# Fitting a nanobody to a bacterial deacetylase

How can one binder satisfy a surface where oily side chains, charges and exposed backbone lie side by side? Hydrophobic groups gain from being covered, but a buried polar group needs a partner to replace the water it loses. That was the problem posed by this site on UDP-3-O-[3-hydroxymyristoyl] N-acetylglucosamine deacetylase from Caulobacteraceae.

Target sequence: MDGDKRATLTPASQFEVAFEISFASAAIGRQRVDLVMDDQAFRDELADCRTFGFLHEVEALRAMGLARGGSMDNAVVIEGDRILNPEGLRRPDEFVRHKALDAIGDLFVLGAPVLGRFEGVLAGHGVNNALVRALMAAPHAWRYRAFVEELAEAV

Starting nanobody (VHH): QVQLVESGGGSVQAGGSLRLSCAASGSTFSIVAMGWFRQAPGKEREGVAALLRSSGSTYYADSVKGRFTVSLDNAKNTVYLQMNSLKPEDTALYYCAAFEYKPGPGGSEPVGEYWGQGTQVTVSA

Co-folded model of the target and the binder:
Amino acid sequence: MDGDKRATLTPASQFEVAFEISFASAAIGRQRVDLVMDDQAFRDELADCRTFGFLHEVEALRAMGLARGGSMDNAVVIEGDRILNPEGLRRPDEFVRHKALDAIGDLFVLGAPVLGRFEGVLAGHGVNNALVRALMAAPHAWRYRAFVEELAEAV
Amino acid sequence: QVQLVESGGGSVQAGGSLRLSCAASGSTFSIVAMGWFRQAPGKEREGVAALLRSSGSTYYADSVKGRFTVSLDNAKNTVYLQMNSLKPEDTALYYCAAFEYKPGPGGSEPVGEYWGQGTQVTVSA
Repeated sequence: MDGDKRATLTPASQFEVAFEISFASAAIGRQRVDLVMDDQAFRDELADCRTFGFLHEVEALRAMGLARGGSMDNAVVIEGDRILNPEGLRRPDEFVRHKALDAIGDLFVLGAPVLGRFEGVLAGHGVNNALVRALMAAPHAWRYRAFVEELAEAV
Repeated sequence: QVQLVESGGGSVQAGGSLRLSCAASGSTFSIVAMGWFRQAPGKEREGVAALLRSSGSTYYADSVKGRFTVSLDNAKNTVYLQMNSLKPEDTALYYCAAFEYKPGPGGSEPVGEYWGQGTQVTVSA
């Protein structure tokens, strides 16, 4: 059962990232992660989590010439319910962790560190970018703080 | 049959932003990947960004990584390219592309590829 895609950012005193995915493939299934983010957590929990794709999609990307020598060289490739990489996963929940990594990258467009809680459900770059655009269009919903760390706060 | 219509091109100063759109219509069920390519005068066409439809995973050329973001609105069958921090070397004719694959014995087999007419992006110094 697929759920609605969504992304939200709510006020918090620290940067938190929660993400949930659900895929029909048993290789992925339902996964979720909930982390307090700082540089150490990013390195320890997210940085090694690879992008992924289904075999037919990855083959399409390679045929376009985009996958040569890039991030897809180290991608997790799934066929049906099976992970094709002989080395397997780096973590059992690598898929949702990579989605969380992507969401953090999308938030960098704000140009400052975020103090708040991001929650994503099946969110991709489209929904994440819509959230960022909404924040930029509604400066009254957050404020920029100049201290040790810069802050964006969603209402 | 799939038709692709690009929009959003134009002229901008270096450091500026543009958002390209590509609306897909027709029989899009078998489209597994969509993306953006560009061709500058006197150069070969190069891939810029692509999105894998089922996984949502994305790929970017090294020259645009961190500046460009590709995204898909499935409800509108529209792929976007958000281009930030534009440089004069980003000047090119930008094409939307969609790729149709079906399962085959050793993986997927290409069935078709569809291209838009292109939209011009010009970045002045």

Residues are numbered sequentially along each chain, not by an antibody scheme. All structures and changes in binding were computed, and none was measured. Each variant was built from, and compared with, the best design so far, called the parent sequence.

## 1. R53Y, S57D and Y101W

In the binder's CDR2, the Arg53 backbone hydrogen-bonded to target Glu57, and Ser57 to target Thr51 and the Phe52 backbone. CDR3's Tyr101 lay against target Ala60. Predicted affinity decreased sharply, and no reliable complex emerged. Added bulk or a charge beside the target's backbone may have been responsible.

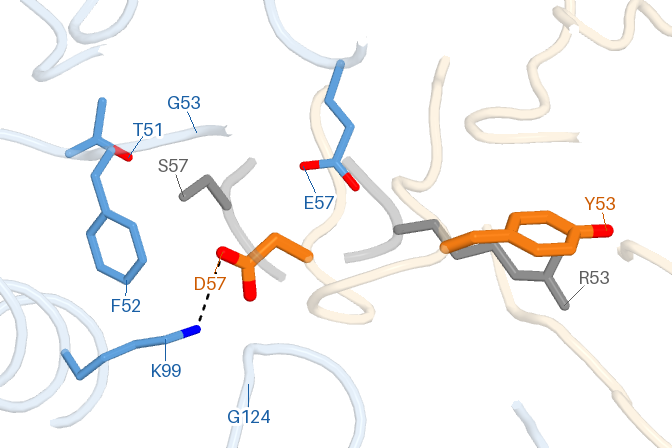
S57D and R53Y near target Thr51, Phe52 and Glu57, with old side chains gray, new ones orange and target residues blue. Only one of the repeated predictions is pictured each time, with dashes for its possible hydrogen bonds; the text counts only contacts that most of the models share.

## 2. L52Y, S54G and Y59R

All three replaced CDR2 residues touched the target: Leu52 at Glu57 and Leu61, Ser54 at Phe54 and Glu57, and Tyr59 at Leu61, Leu66, Gly70 and Met72. The substitutions were predicted to weaken binding greatly, leaving the pose uncertain. Arginine was plausibly a poor replacement for a ring on such a hydrophobic patch.

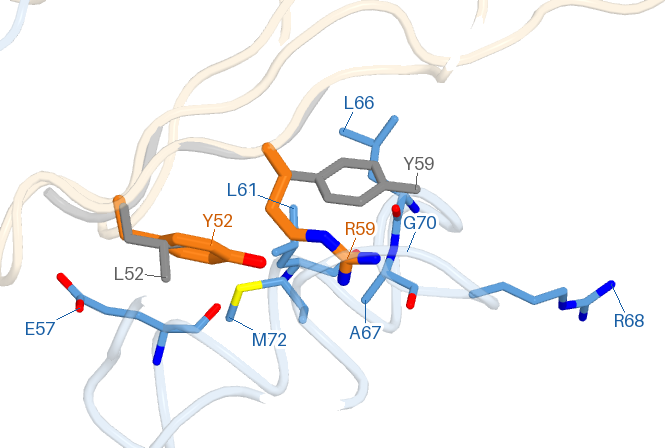
Y59R and L52Y, superposed on the parent's pose, near target Glu57, Leu61, Leu66 and Met72.

## 3. A50N and S57M

Binder Ala50 grazed target Leu61, Met64 and Leu66, while Ser57 bonded to target Thr51 and Phe52. This variant came out far behind in the prediction, without a dependable pose. Polarity may have been misplaced twice, with an amide facing oily residues and methionine replacing a bonded hydroxyl.

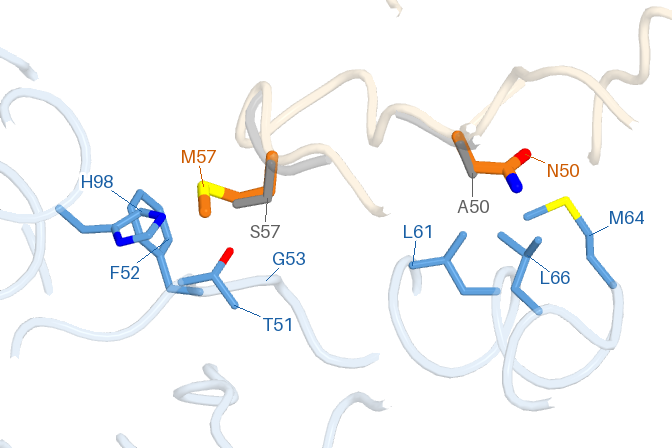
S57M and A50N near target Thr51, Phe52, Leu61 and Met64.

## 4. S54D, G56E and G106L

Binder Ser54 touched target Phe54 and bonded through its backbone to Glu57. Gly56 only brushed target Lys99, and CDR3's Gly106 had no lasting contact. Predicted affinity increased, and this became the parent sequence.

Asp54 kept the old contacts and added a hydrogen bond to target His56. Glu56 formed a salt bridge with target Lys5 and a backbone bond to Lys99, while Leu106 stayed off the interface. The new polar pairings probably outweighed placing Asp54 near the target's negative Glu57.

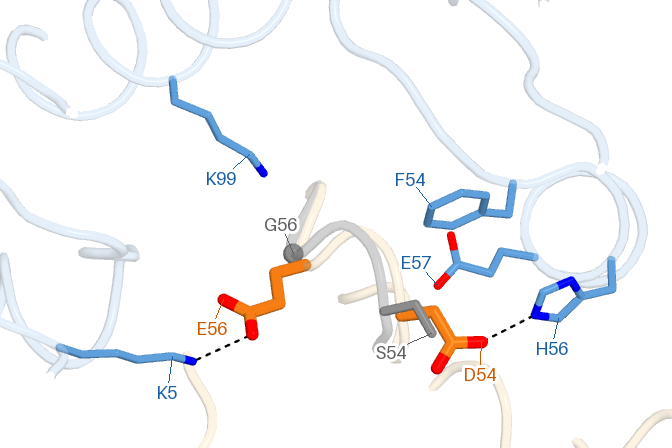
S54D and G56E near target Lys5, His56, Glu57 and Lys99.

## 5. S55T, S57K and S108T

Binder Ser55 nestled against target Phe52 and Phe54 and hydrogen-bonded to Glu57 and Lys99. Ser57 bonded to the target's Phe52 backbone, and CDR3's Ser108 skimmed target His56. The combination was expected to hurt badly and gave no convincing complex. Threonine may have crowded the snug site, or lysine may have been repelled by target Lys99.

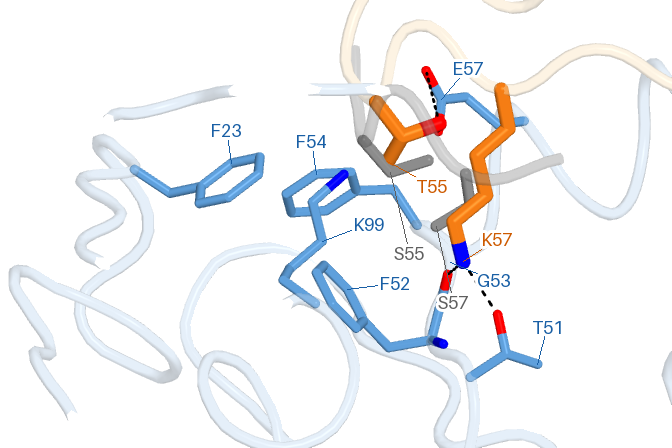
S55T and S57K near target Phe52, Phe54, Glu57 and Lys99.

## 6. A50T and S55N

Binder Ala50 bordered the target's Leu61 patch, and Ser55 held its bonds to target Glu57 and Lys99. The pair was predicted to be strongly deleterious, with no trustworthy pose. Both replacements were larger, so space may have been limiting.

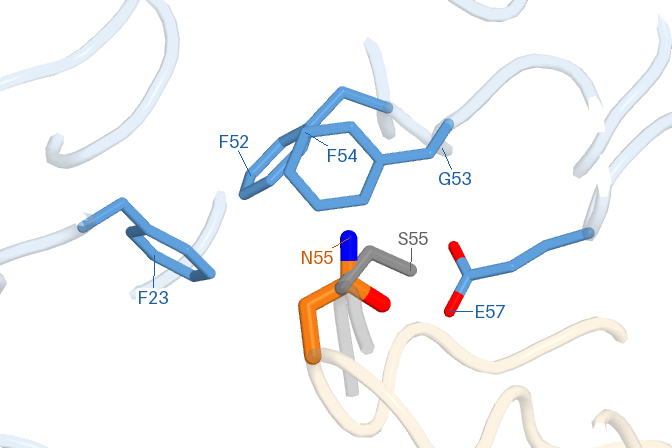
S55N, superposed on the parent's pose, near target Phe52, Phe54 and Glu57.

## 7. S57E and F99V

Binder Ser57 bonded to the target's Phe52 backbone, and CDR3's Phe99 rested on target Met64. The variant came out behind in the prediction.

The binder's new Glu57 bonded to target Thr51 and His98 and formed a salt bridge with Lys99, but lost the backbone bond and approached target Asp102. Val99 touched target Ala60 and Met64. Repulsion and the cost of burying a charge may have exceeded the value of the new bonds.

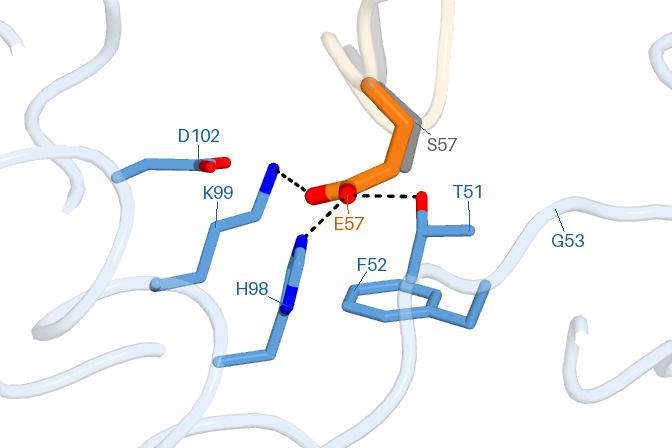
S57E near target Thr51, His98, Lys99 and Asp102.

## 8. A50S and S55G

Here binder Ala50, at the edge of the hydrophobic patch, gained a hydroxyl, and Ser55, bonded to target Glu57, lost one. Predicted affinity fell steeply, and the pose became unreliable. Crowding was an unlikely explanation for such small residues, which suggested that Ser55's hydroxyl or Ala50's nonpolar character mattered.

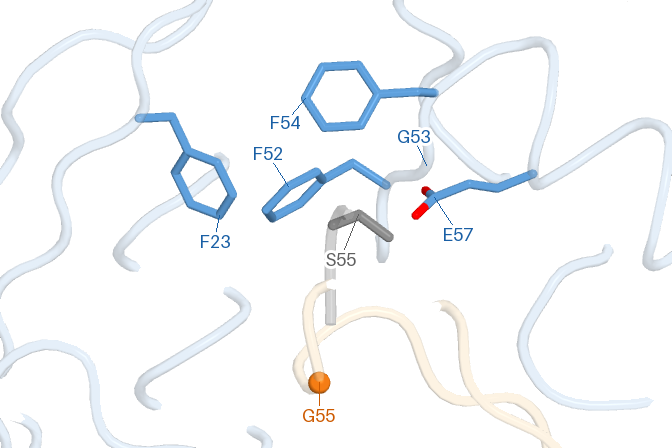
S55G, superposed on the parent's pose, near target Phe52, Phe54 and Glu57.

## 9. L51N and T58N

In CDR2, Leu51 made no steady target contact, while Thr58 touched and hydrogen-bonded to target His125 and made a backbone bond to target Ser71. The substitutions were predicted to strengthen binding and were carried forward.

Asn58 kept only the His125 interactions, and Asn51 remained out of contact. Nearby, binder Tyr59 reached target Ala67, and binder Tyr60 and Asp62 paired backbone to backbone with target Ser71 and Gly69, respectively. The gain may therefore have come from a reseating of this stretch.

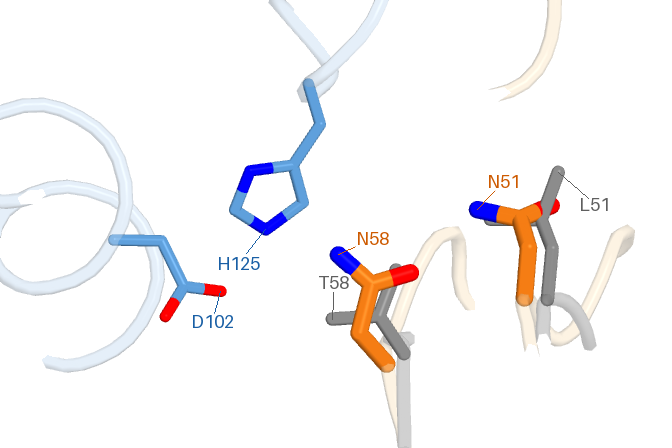
T58N and L51N with target Asp102 and His125.

## 10. E56Y and F99Q

Binder Glu56 held the salt bridge to target Lys5, and Phe99 covered target Met64 and Leu66. This pair was expected to help, and it gave the next parent sequence.

Tyr56 lay against target Lys5 and Phe23, keeping the backbone bond to Lys99. Gln99 spread over target Ala60, Ala63 and Met64, and framework Phe37 gained contact with that methionine, although binder Asp62 lost its backbone pairing. Broader packing plausibly repaid the lost salt bridge, but neither substitution could be credited alone.

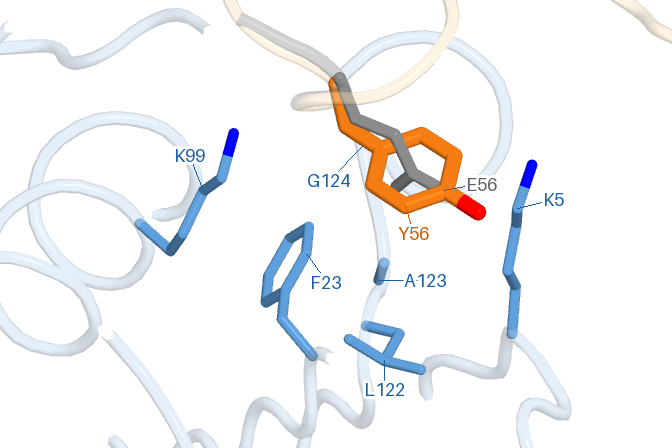
E56Y near target Lys5, Phe23 and Lys99.

## 11. L52F and N58F

Binder Leu52 sat against target Glu57 and Leu61, and Asn58 bonded to target His125. The two phenylalanines were predicted to be highly deleterious, and no credible pose was found. As in variant 2, a ring at position 52 may have been too bulky, and Phe58 could not have kept the side-chain hydrogen bond.

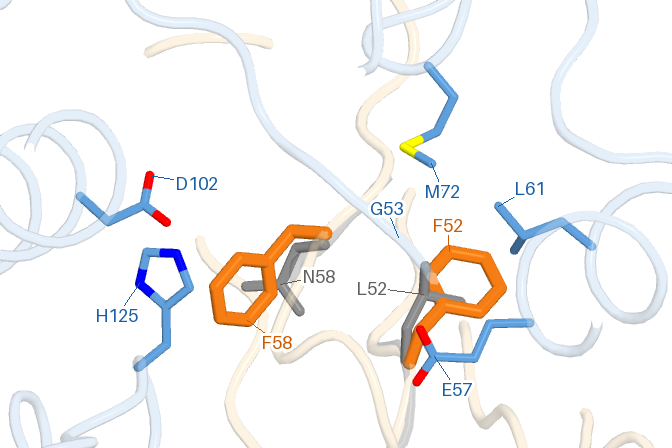
L52F and N58F, superposed on the parent's pose, near target Glu57, Leu61 and His125.

## 12. D54K, S55D and S57K

Binder Asp54 bonded to target His56, Ser55 to target Glu57, and Ser57 to target Phe52 and Lys99. The prediction put this variant far behind, with its placement unresolved. In the parent's pose, Asp55 would have faced target Glu57 and Lys57 target Lys99, both likely repulsive pairings.

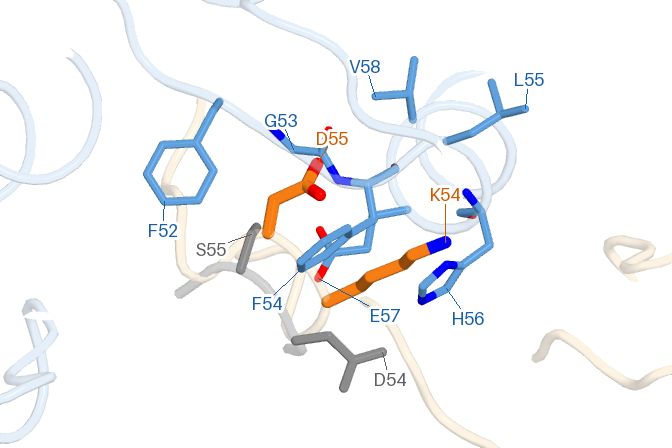
S55D and D54K, superposed on the parent's pose, near target Phe54, His56 and Glu57.

## 13. R53L and N58T

Binder Arg53 engaged target Glu57 through its backbone, and Asn58 bonded to target His125. The change was predicted to be neutral, so the parent sequence stayed. Leu53 preserved the backbone bond, and Thr58 still touched His125 without bonding to it. Neither the arginine side chain nor that hydrogen bond appeared essential.

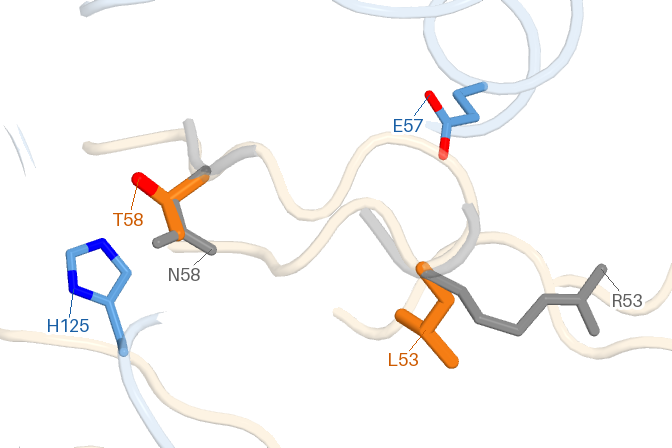
N58T and R53L near target Glu57 and His125.

## 14. Y56L and E113D

Binder Tyr56 contacted target Lys5 and Phe23, while CDR3's Glu113 lightly touched target Ala63 and Met64. Predicted affinity decreased. Leu56 kept Lys5 and the backbone bond to Lys99 but missed Phe23, and the shorter Asp113 fell out of contact. Either loss could have contributed.

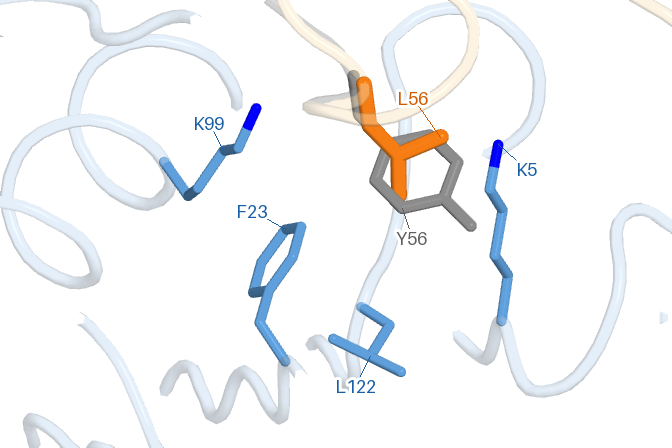
Y56L near target Lys5, Phe23 and Lys99.

## 15. S55D and S108I

Binder Ser55 bonded to target Glu57, whereas Ser108 only grazed target His56 and Glu59. The substitutions were expected to hurt severely, and the complex could not be modelled with confidence. A carboxylate beside target Glu57 was again the likelier cause.

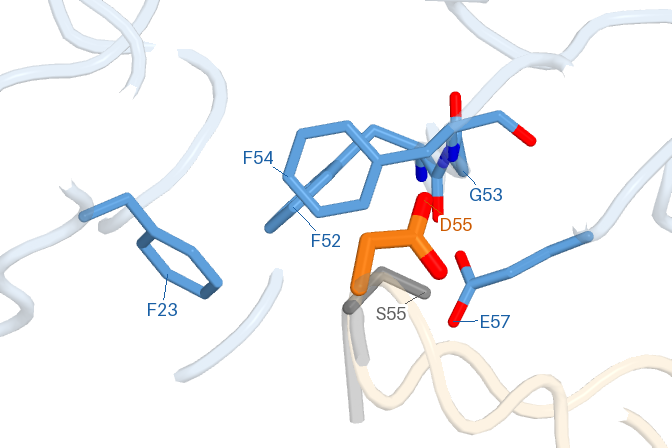
S55D, superposed on the parent's pose, near target Phe52, Phe54 and Glu57.

## 16. D54L and Y59F

Binder Asp54 bonded to target His56, and Tyr59 lay among target Leu61, Leu66, Ala67, Gly70 and Met72. The pair was predicted to weaken binding substantially.

Leu54 touched His56 but could not hydrogen-bond to it. Phe59 kept Leu61 and Met72 but shifted toward target Thr51, Ser71 and Ala75, and binder Tyr60 lost its backbone pairing. Without its hydroxyl, the ring may have settled deeper and disturbed its neighbor.

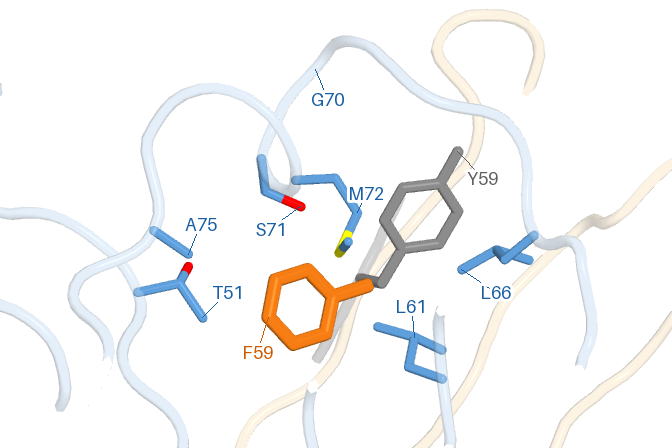
Y59F near target Thr51, Leu61, Leu66, Met72 and Ala75.

## 17. G35L, N58S and A97W

Binder Gly35 in CDR1 and Ala97 in CDR3 both skimmed target Met64, and Asn58 bonded to target His125. Predicted affinity dropped heavily, and no dependable pose remained. Two large side chains probably overfilled the space around Met64.

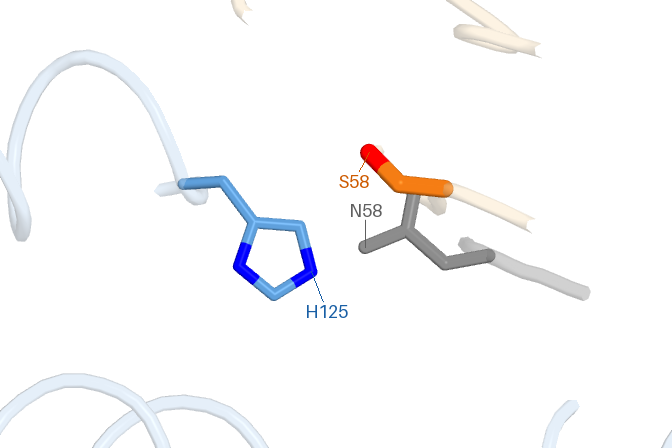
N58S beside target His125.

## 18. Y56G and Y101F

Binder Tyr56 lay on target Lys5 and Phe23, while Tyr101 touched target His56, Glu59 and Ala60 and hydrogen-bonded to Glu59. The variant came out level in the prediction and was not adopted.

Gly56 retained only the backbone bond to target Lys99. Phe101 lost its hydrogen bond but packed against target Glu59, Ala60 and Ala63, and binder Val32 gained contact with Ala60. Either this packing compensated or Tyr56's ring mattered little, so lost Phe23 contact did not by itself explain variant 14.

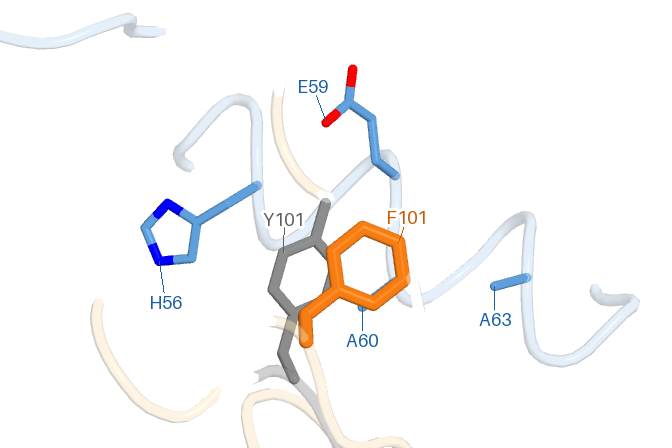
Y101F near target His56, Glu59, Ala60 and Ala63.

## What this target wants from a binder

The best design was variant 10, which differed from the start by L51N, S54D, G56Y, T58N, F99Q and G106L. It came out far ahead of the starting nanobody in the prediction, with a moderately confident interface.

Final sequence: QVQLVESGGGSVQAGGSLRLSCAASGSTFSIVAMGWFRQAPGKEREGVAANLRDSYSNYYADSVKGRFTVSLDNAKNTVYLQMNSLKPEDTALYYCAAQEYKPGPLGSEPVGEYWGQGTQVTVSA

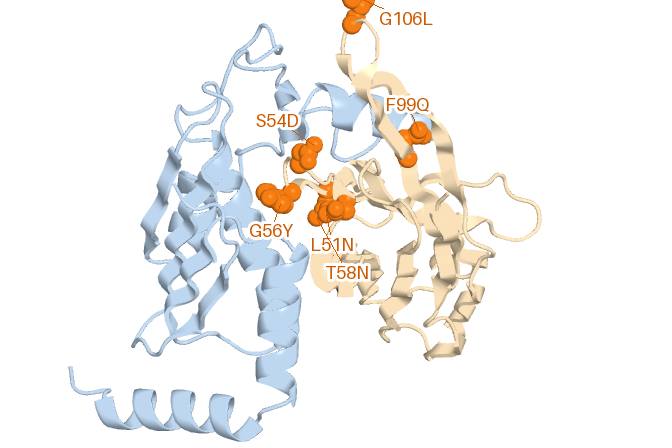
The final complex, with the target pale blue, the binder pale orange and side chains that differ from the start as orange spheres.

The predictions favored an interface carried by CDR2, with small hydrogen-bonding side chains against the target's Phe52, Glu57 and Lys99. Every variant replacing binder Ser55 or Ser57 fell behind, though always alongside other substitutions. The preferred set also included Asp54 for target His56, Asn58 or threonine against target His125, and Leu52 and Tyr59 on the hydrophobic patch around target Leu61.

Binder positions 53 and 56 bonded through their backbones and allowed more variety. Along the target helix bearing Ala60 and Met64, the predictions favored Gln99 and accepted either tyrosine or phenylalanine at 101.

They argued against charges at binder positions 55 and 57, rings at 52, polar replacements for Ala50, and bulk at 35 and 97. A residue that only grazed this target did not necessarily have room to grow.